# Fitting a helical minibinder to YbeY

How does a small protein cover an oily surface that has charges and polar groups scattered around it? Burying nonpolar side chains is favorable, but a polar group stripped of water needs a new partner. That is the problem on our site in the endoribonuclease YbeY from Bacteroidales, which spans a helix, several strands and an acidic loop.

The target sequence: MIRFEVIDATFNLRRKIAIKNWINEIILRKNRKTGSVNYLFASDPYVLNVNRQFLGHDYYTDIITFDTSDYESPGAVNCQSDRLSADIVISLDTVLANSESYGSTFSNELYRVMAHGILHLLGYDDHSESDIVEMRKAEDEALGLLQHFGLGDDQCYIPSSPLTTNR

The starting binder, 80 residues long: SMSKEEMKREIARLAEEARRAARELEKNANTEERRGLIPYAYRAIFRAGLALLAKKVSAHILRNALRHLRYVLRRAEELQ

The two are predicted to dock like this:
């Protein structure tokens, strides 16, 4: 099951069913099955505050991805070890900044970041130049699938106010 | 079932236990199992922070924070 949650930000993700089907297809093409995948959308100031108060260090620059395959799912012990369960935190401010830096739409960058989190948990990395090339190739393949789900050129969120905390 | 307030109190209590467990694991990280649990402990503490600092929080976020904390504390007990 794939879930989308927003915490301490004004953000309204559109096309959730199509995006779930798209994420599931990415996982299936890598010979895995979808377990419990949770996307949490938050602002950088909020995530930084949580890190400072609970972990004692500055941490806010990237998507936070975490493999939870060992303790999912309610009511089922995995019969197969190939299920991918994950918690993925996405900074909306980072997505916006990246889209502006690359000259892409916010929606296109959001899709890229969502795919990147899944691919990272599937074993892709970005340490070496060859790892970076392979990750980019996998991201481009994932983005190429968007049209099969009626995604890509649509706004994937409805702006209501600046992407900031409610302070 | 627990109310949101009851879940927040339990999350805060278990987060303190998870901090102690994380510090113990770091001091005695002599097995792959103990070393491997350290990131899970910090993830559980992070999820607790996300849930506790929010002005409004869904029951799903609260239950997920509890799930992380209970997993880590059970595994820490099993390894000691």
């Amino acid at each position: 099951m794939i879930r989308f949650e927003v915490i301490d930000a004004t953000f309204n993700l559109r096309r959730k069913i199509a995006i779930k089907n798209w994420i599931n297809e990415i996982i299936l093409r890598k010979n895995r099955k979808t377990g419990s995948v949770n996307y949490l959308f938050a602002s950088d100031p909020y995530v930084l505050n949580v890190n400072r108060q609970f972990l004692g260090h500055d941490y806010y620059t990237d998507i936070i991805t975490f493999d939870t395959s060992d303790y999912e799912s309610p009511g089922a012990v995995n019969c197969q070890s190939d299920r991918l369960s994950a918690d993925i935190v996405i900074s909306l401010d980072t997505v916006l900044a990246n889209s502006e830096s690359y000259g892409s739409t916010f929606s296109n960058e959001l899709y890229r970041v969502m795919a990147h989190g899944i691919l990272h948990l599937l074993g892709y990395d970005d340490h070496s130049e060859s790892d970076i090339v392979e990750m980019r190739k996998a991201e481009d393949e994932a983005l190429g699938l968007l049209q099969h789900f009626g995604l890509g050129d649509d706004q994937c969120y409805i702006p209501s106010s600046p992407l900031t905390t409610n302070r | 079932s627990m109310s949101k307030e009851e879940m927040k109190r339990e999350i805060a209590r278990l987060a303190e236990e998870a901090r102690r467990a994380a510090r113990e694991l770091e001091k005695n990280a002599n097995t792959e199992e103990r070393r491997g649990l350290i990131p899970y402990a910090y993830r559980a503490i992070f999820r607790a922070g996300l849930a506790l600092l929010a002005k409004k929080v869904s029951a799903h976020i609260l239950r997920n924070a509890l799930r992380h904390l209970r997993y880590v504390l059970r595994r820490a007990e099993e390894l000691q």

Plausible as they may sound, all the structures and binding effects here are computed, not measured.

The binder's second helix lies across the target's Y46, V50, F54, L55 and F66. Its third helix runs from target E5 past D87 to the loop carrying Y71. Every edit is in the binder, and each design is compared with the best so far, the incumbent.

## R19M and G49S

If we introduce R19M and G49S, the predicted verdict for binding is impairment. M19 rests against target F54, which the arginine only grazed, while S49 makes little contact. Binder I45 and F46 both lose target L55, so the new contact may come at the expense of existing ones.

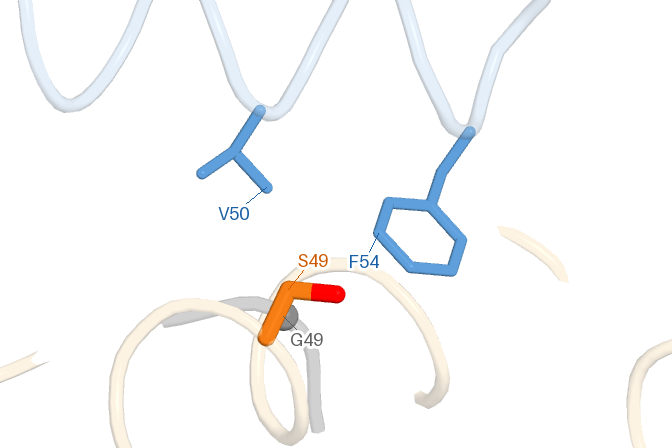
G49S near target V50 and F54, with the old side chain in gray, the new one in orange and target residues in blue. Throughout, dashed lines are the polar contacts of just the one model drawn; the text counts only contacts that most of the models share.

## L50F, L53I, S58L and R67Y

Together, L50F, L53I, S58L and R67Y sharply reduce predicted affinity. The two leucines normally cover target Y46 and V50, S58 hydrogen-bonds to target E5, and R67 pairs with target E72. With all of these altered, no reliable bound arrangement emerges, and we cannot single out a cause.

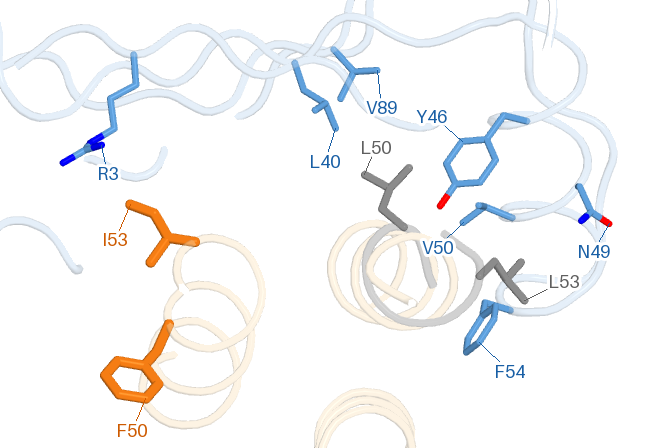
L50F and L53I laid onto the earlier pose, near target L40, Y46, V50 and F54.

## Y40S

Following Y40S, predicted affinity falls below the incumbent's. The tyrosine lies against target F66 and Y71 and hydrogen-bonds to the backbone of D67. Serine keeps a hydroxyl but holds none of these contacts, presumably because it is too short.

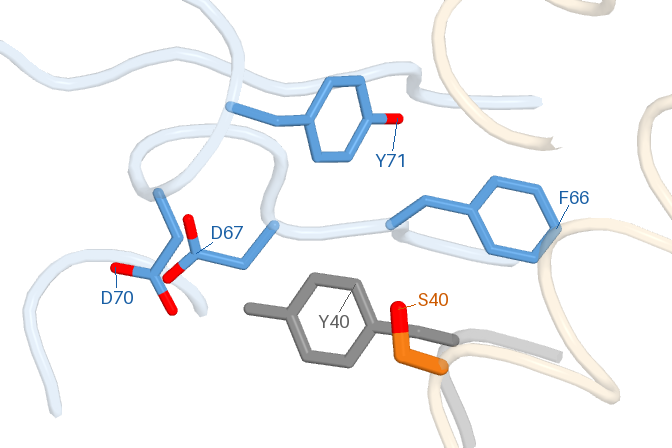
Y40S beside target F66, D67 and Y71.

## R47V, L50H, L53Y and A54M

If we make R47V, L50H, L53Y and A54M, binding is expected to suffer. The binder shifts on the target. V47 cannot replace the salt bridge to target D87, H50 moves toward target E5 and I7, and neither Y53 nor M54 finds a stable partner. Losing the leucines' grip on the target helix probably contributes.

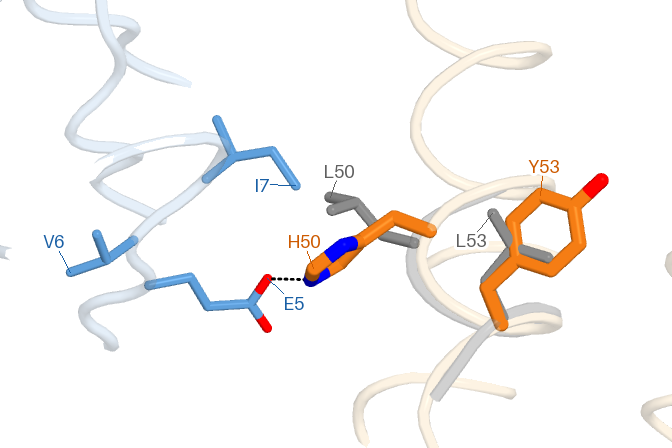
L50H and L53Y near target E5, V6 and I7, with the old binder laid onto the new pose.

## L53N and A54M

The L53N and A54M pair greatly reduces modelled affinity, leaving no trustworthy pose. Asparagine puts a polar amide where leucine covers target Y46, V50 and F54. Methionine adds bulk where alanine fits against target I7. Either could be responsible.

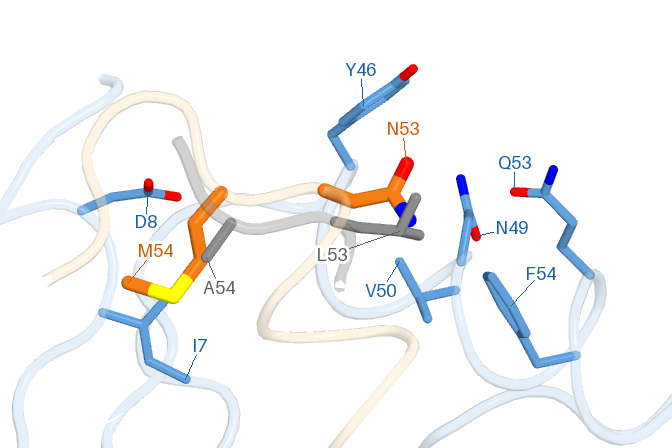
L53N and A54M with target I7, Y46, V50 and F54.

## R43D, I45V, L53V and Y71R

After R43D, I45V, L53V and Y71R, predicted affinity decreases. D43 still touches target F66, and R71 lies along target Y71 and P74. Look at the valines, though: V45 loses target F54 and L55, and V53 trades leucine's broad patch for target V47 alone. Shorter side chains seem to leave this helix poorly covered.

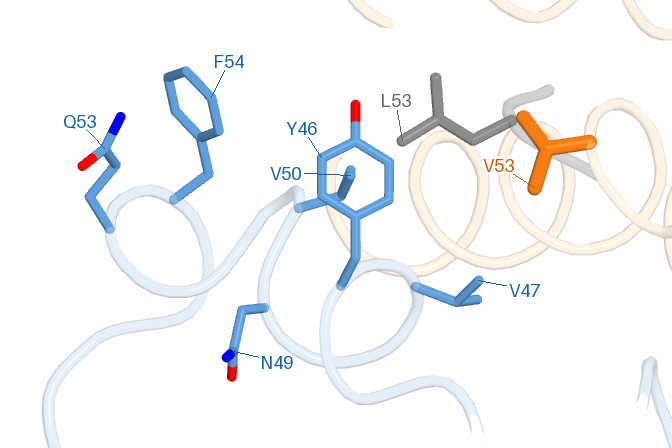
L53V among target Y46, V47, V50 and F54.

## P39G, Y40F, N64R and R67Q

If we combine P39G, Y40F, N64R and R67Q, the computed verdict is improvement. Where N64 hydrogen-bonds to target D87, the longer, positive R64 forms salt bridges with D87 and E72 and a hydrogen bond to T68. Q67 gives up target E72 but stays against Y71. F40 keeps the ring contacts without the backbone hydrogen bond, and G39 has no lasting contact. Meanwhile, binder R47 leaves its salt bridge with target D87 and settles against F66.

Arginine at 64 looks well matched to these acids, although no edit is isolated. All four go into the new incumbent.

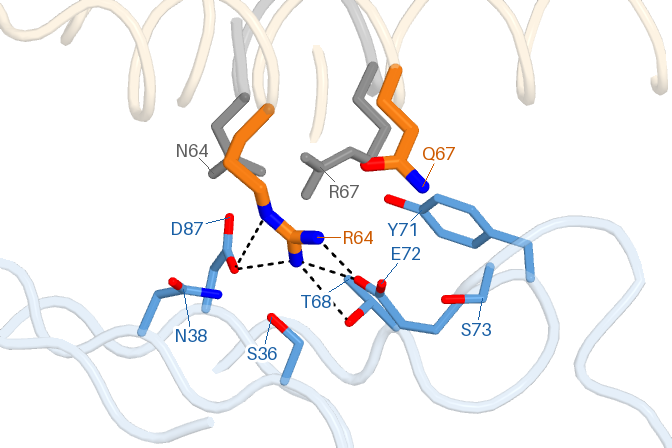
N64R and R67Q with target T68, Y71, E72 and D87.

## R23E and F40Y

The R23E and F40Y edits enhance predicted affinity, and we keep both. The restored hydroxyl hydrogen-bonds to target Y71 and the backbone of D67, while the ring stays on F66 and Y71. Binder R64 loses target E72, so that salt bridge appears dispensable. Position 23 makes no stable contact with either side chain, which makes tyrosine the likelier explanation without proving it.

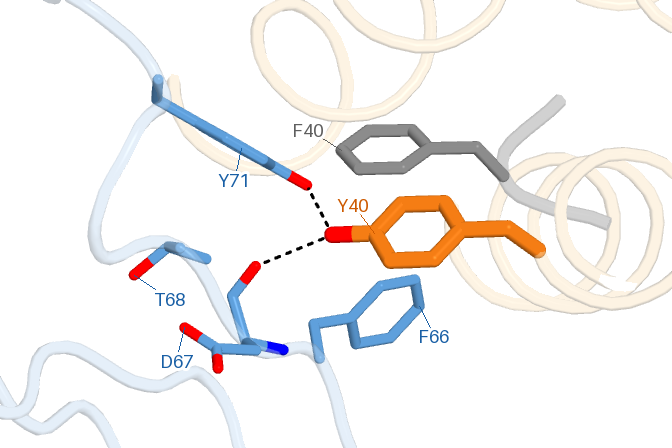
F40Y with target F66, D67, T68 and Y71.

## L52K, L53K, K55A and S58D

Following L52K, L53K, K55A and S58D, predicted affinity drops steeply, and no convincing complex forms. Lysines replace the leucines on target F54, and aspartate lands near target E5, so buried charge and repulsion are both plausible causes. The hydrogen bond from position 55 to target D8 uses the binder's backbone, which alanine could in principle also supply.

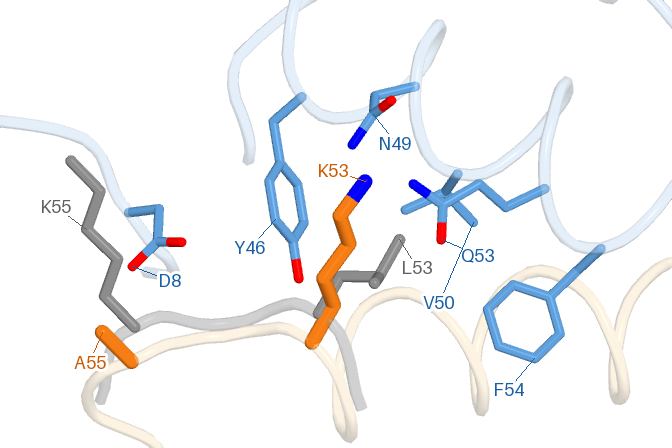
L53K and K55A laid onto the earlier pose, near target D8, Y46, V50 and F54.

## Y71F

If we introduce Y71F into the binder, the prediction is severe impairment. The ring still meets target D70 and Y71, but the hydrogen bond to D70 goes, and binder Y40 loses its packing against target Y71. The hydroxyl may help organize this corner in this incumbent, though the contacts hardly explain so large a drop.

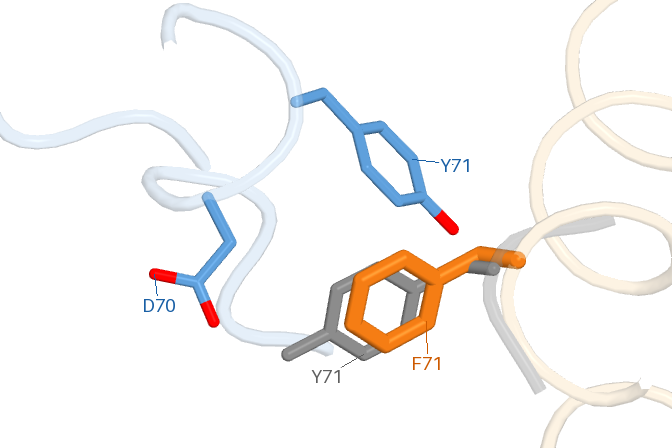
Binder Y71F beside target D70 and Y71.

## R47Y

The R47Y edit enhances modelled affinity and carries forward. The incumbent's arginine lies on target L40 and F66 without a salt bridge to D87. Tyrosine keeps those neighbors and adds target V89, which binder L50 now reaches too. A ring probably suits this nonpolar patch better than a flexible, charged chain.

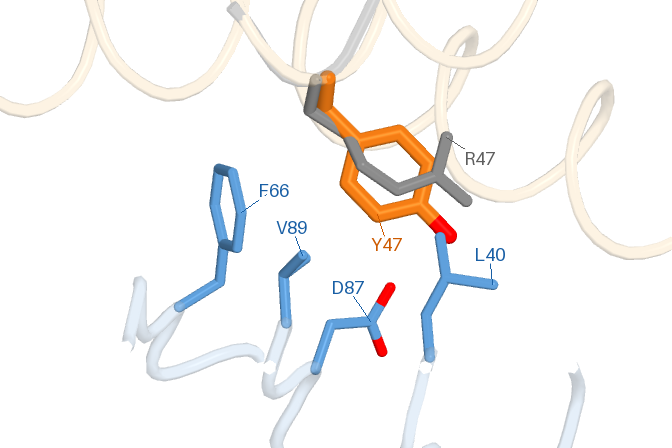
R47Y with target L40, F66, D87 and V89.

## A44V, F46L, H68V and R74Y

After A44V, F46L, H68V and R74Y, expected affinity decreases greatly. L46 loses the phenylalanine's contacts with target V47 and V50. V68 gives up histidine's packing and its hydrogen bonds to target Y71 and D87. Positions 44 and 74 remain peripheral, so the two lost rings are the natural suspects.

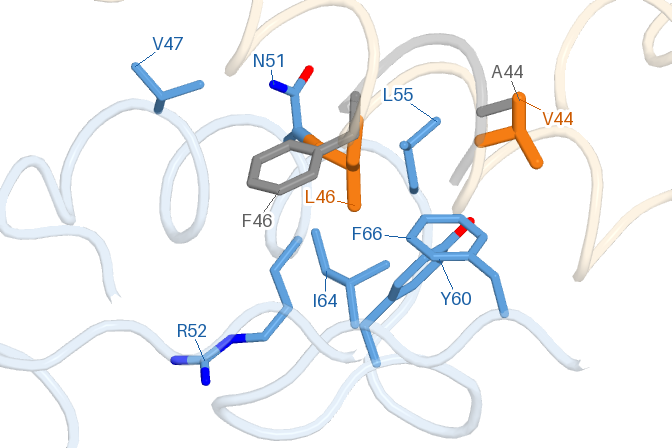
F46L and A44V near target V47, N51, L55, I64 and F66.

## Y47R and H60K

If we make Y47R and H60K, binding is predicted to be badly impaired. R47 recovers the salt bridge to target D87 but gives up L40 and V89. K60 keeps histidine's contacts with target E5 and N38, yet brings a positive charge close to target R3. Lost packing and repulsion could both matter.

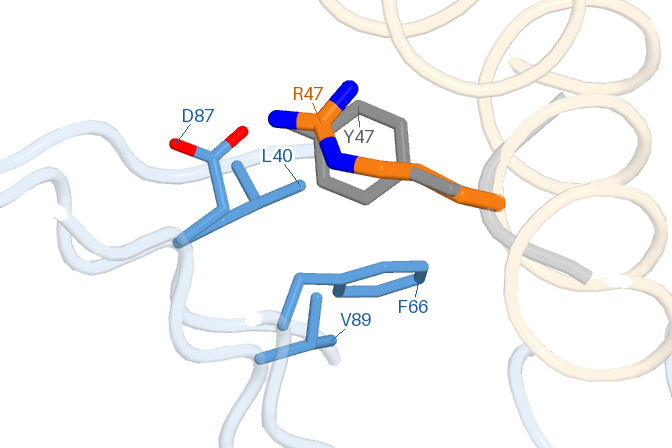
Y47R near target L40, F66, D87 and V89.

## Y47R and Q67R

The Y47R and Q67R pair strongly reduces predicted affinity. Salt bridges form from R47 to target D87, and from R64 and R67 to target E72. But target L40 and V89 again lose the tyrosine, and binder Y40 loses its backbone hydrogen bond to target D67. Extra ion pairs, which must compete with water, apparently do not compensate.

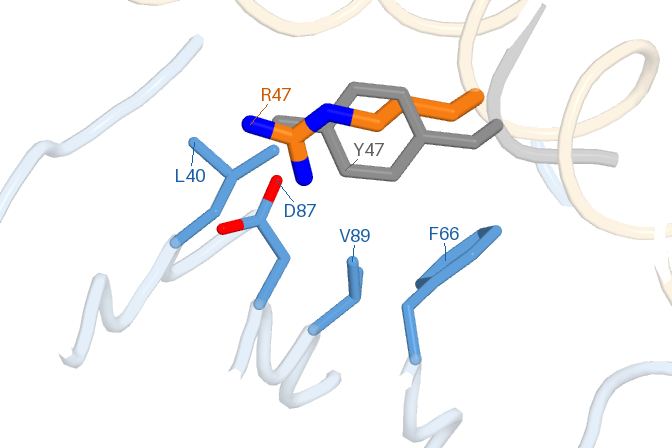
Y47R, from the design with Q67R, among target L40, F66, D87 and V89.

## F46H

Following F46H, predicted affinity is roughly maintained, and the incumbent stays. Histidine holds target V47 and I64 but lets go of V50, N51 and L55. A smaller, more polar ring seems to suffice, although the contacts do not explain why the losses cost so little.

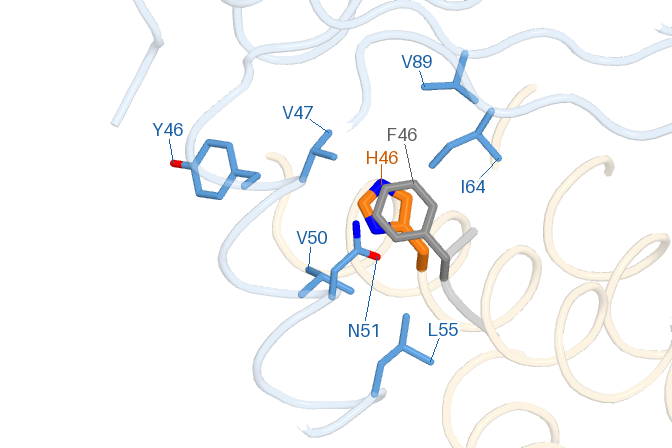
F46H among target V47, V50, N51, L55 and I64.

## I61M

If we introduce I61M, the computed verdict is essentially no change, so we retain isoleucine. Methionine loses target E5 but still covers I7 and L40, suggesting that either nonpolar shape can fill this spot.

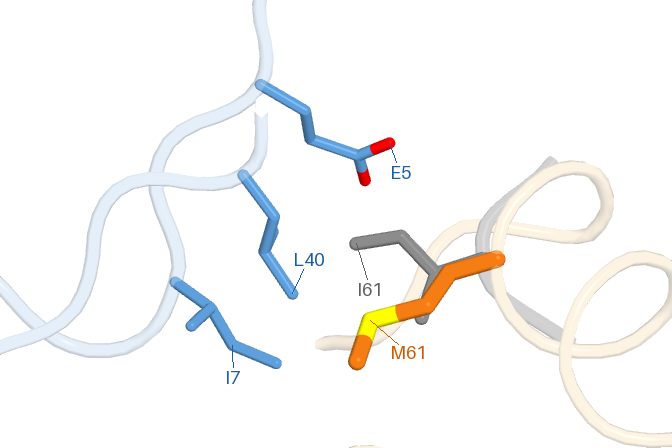
I61M with target E5, I7 and L40.

## Y40H, R43K, L52I and Y71F

The combination of Y40H, R43K, L52I and Y71F is about neutral for predicted affinity and is not kept. H40 preserves the ring contacts and the hydrogen bond to target Y71, though not the one to D67. K43 keeps arginine's partners, target I64, T65 and F66, and adds Y60. I52 stays on target F54.

Why is Y71F tolerated here? This incumbent's Y71 already lacks the hydrogen bond to target D70, so there may be less to lose, or the other edits may compensate.

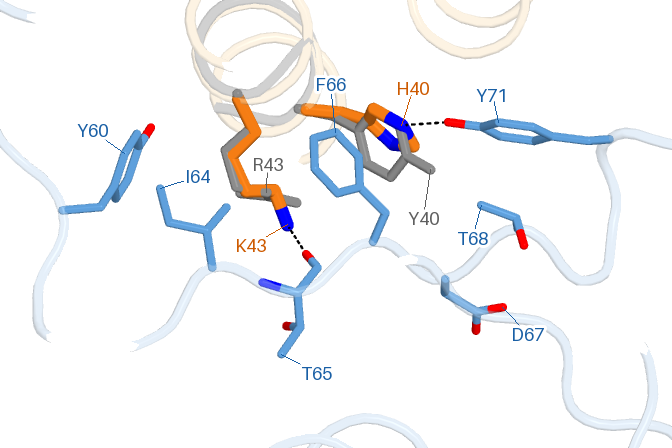
R43K and Y40H with target Y60, I64, T65, F66, D67 and Y71.

## A44W and H68R

After A44W and H68R, modelled affinity falls sharply. W44 reaches target F66 and T68, while R68 abandons target F66 and D87 for T68 and Y71. Binder Y40 loses target F66 and D67, and binder R43 loses its packing on target I64. The larger side chains may be crowding out established contacts.

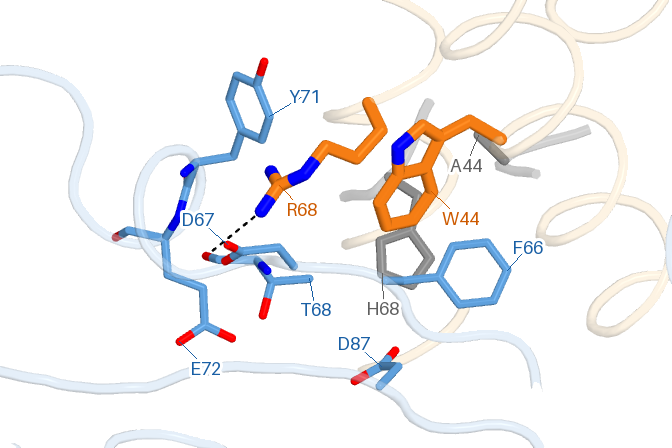
H68R and A44W near target F66, T68, Y71 and D87.

## The overall best design

The best design is the incumbent produced by R47Y: SMSKEEMKREIARLAEEARRAAEELEKNANTEERRGLIGYAYRAIFYAGLALLAKKVSAHILRRALQHLRYVLRRAEELQ

It carries R23E, P39G, R47Y, N64R and R67Q, with Y40 restored. Its interface is modelled with confidence, and its predicted binding is far better than the start's.

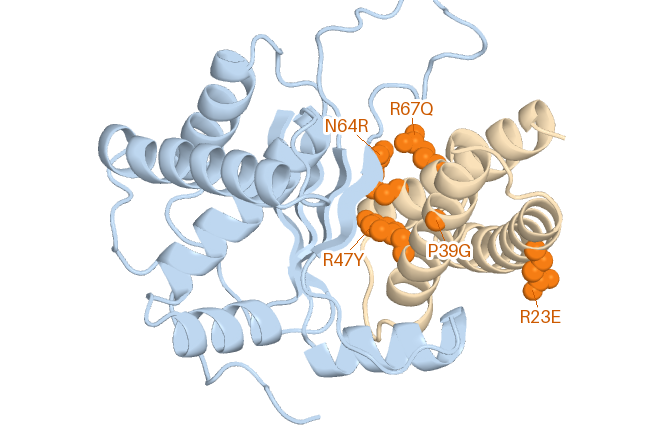
The final complex, with the target in pale blue, the binder in pale orange and side chains that differ from the start as orange spheres.

## What this target wants

The predictions favor nonpolar cover on the target helix from binder I45, L50, L52 and L53, with a ring at 46 and a small residue at 54. Every design that replaces L53 fares worse, though always alongside other edits.

Across the strands and loop, they favor tyrosine at binder position 47 over target L40, F66 and V89, and a ring at 40, preferably one that can hydrogen-bond. Position 61 accepts isoleucine or methionine. Binder R64 and H68 appear to suit target D87, and tyrosine is the safer choice at binder position 71.

The predictions argue against shortened or polar side chains at 53, added bulk at 44 and 68, and like charges near target R3 or E5. Above all, they favor keeping the aromatic packing at 47 over trading it for a salt bridge.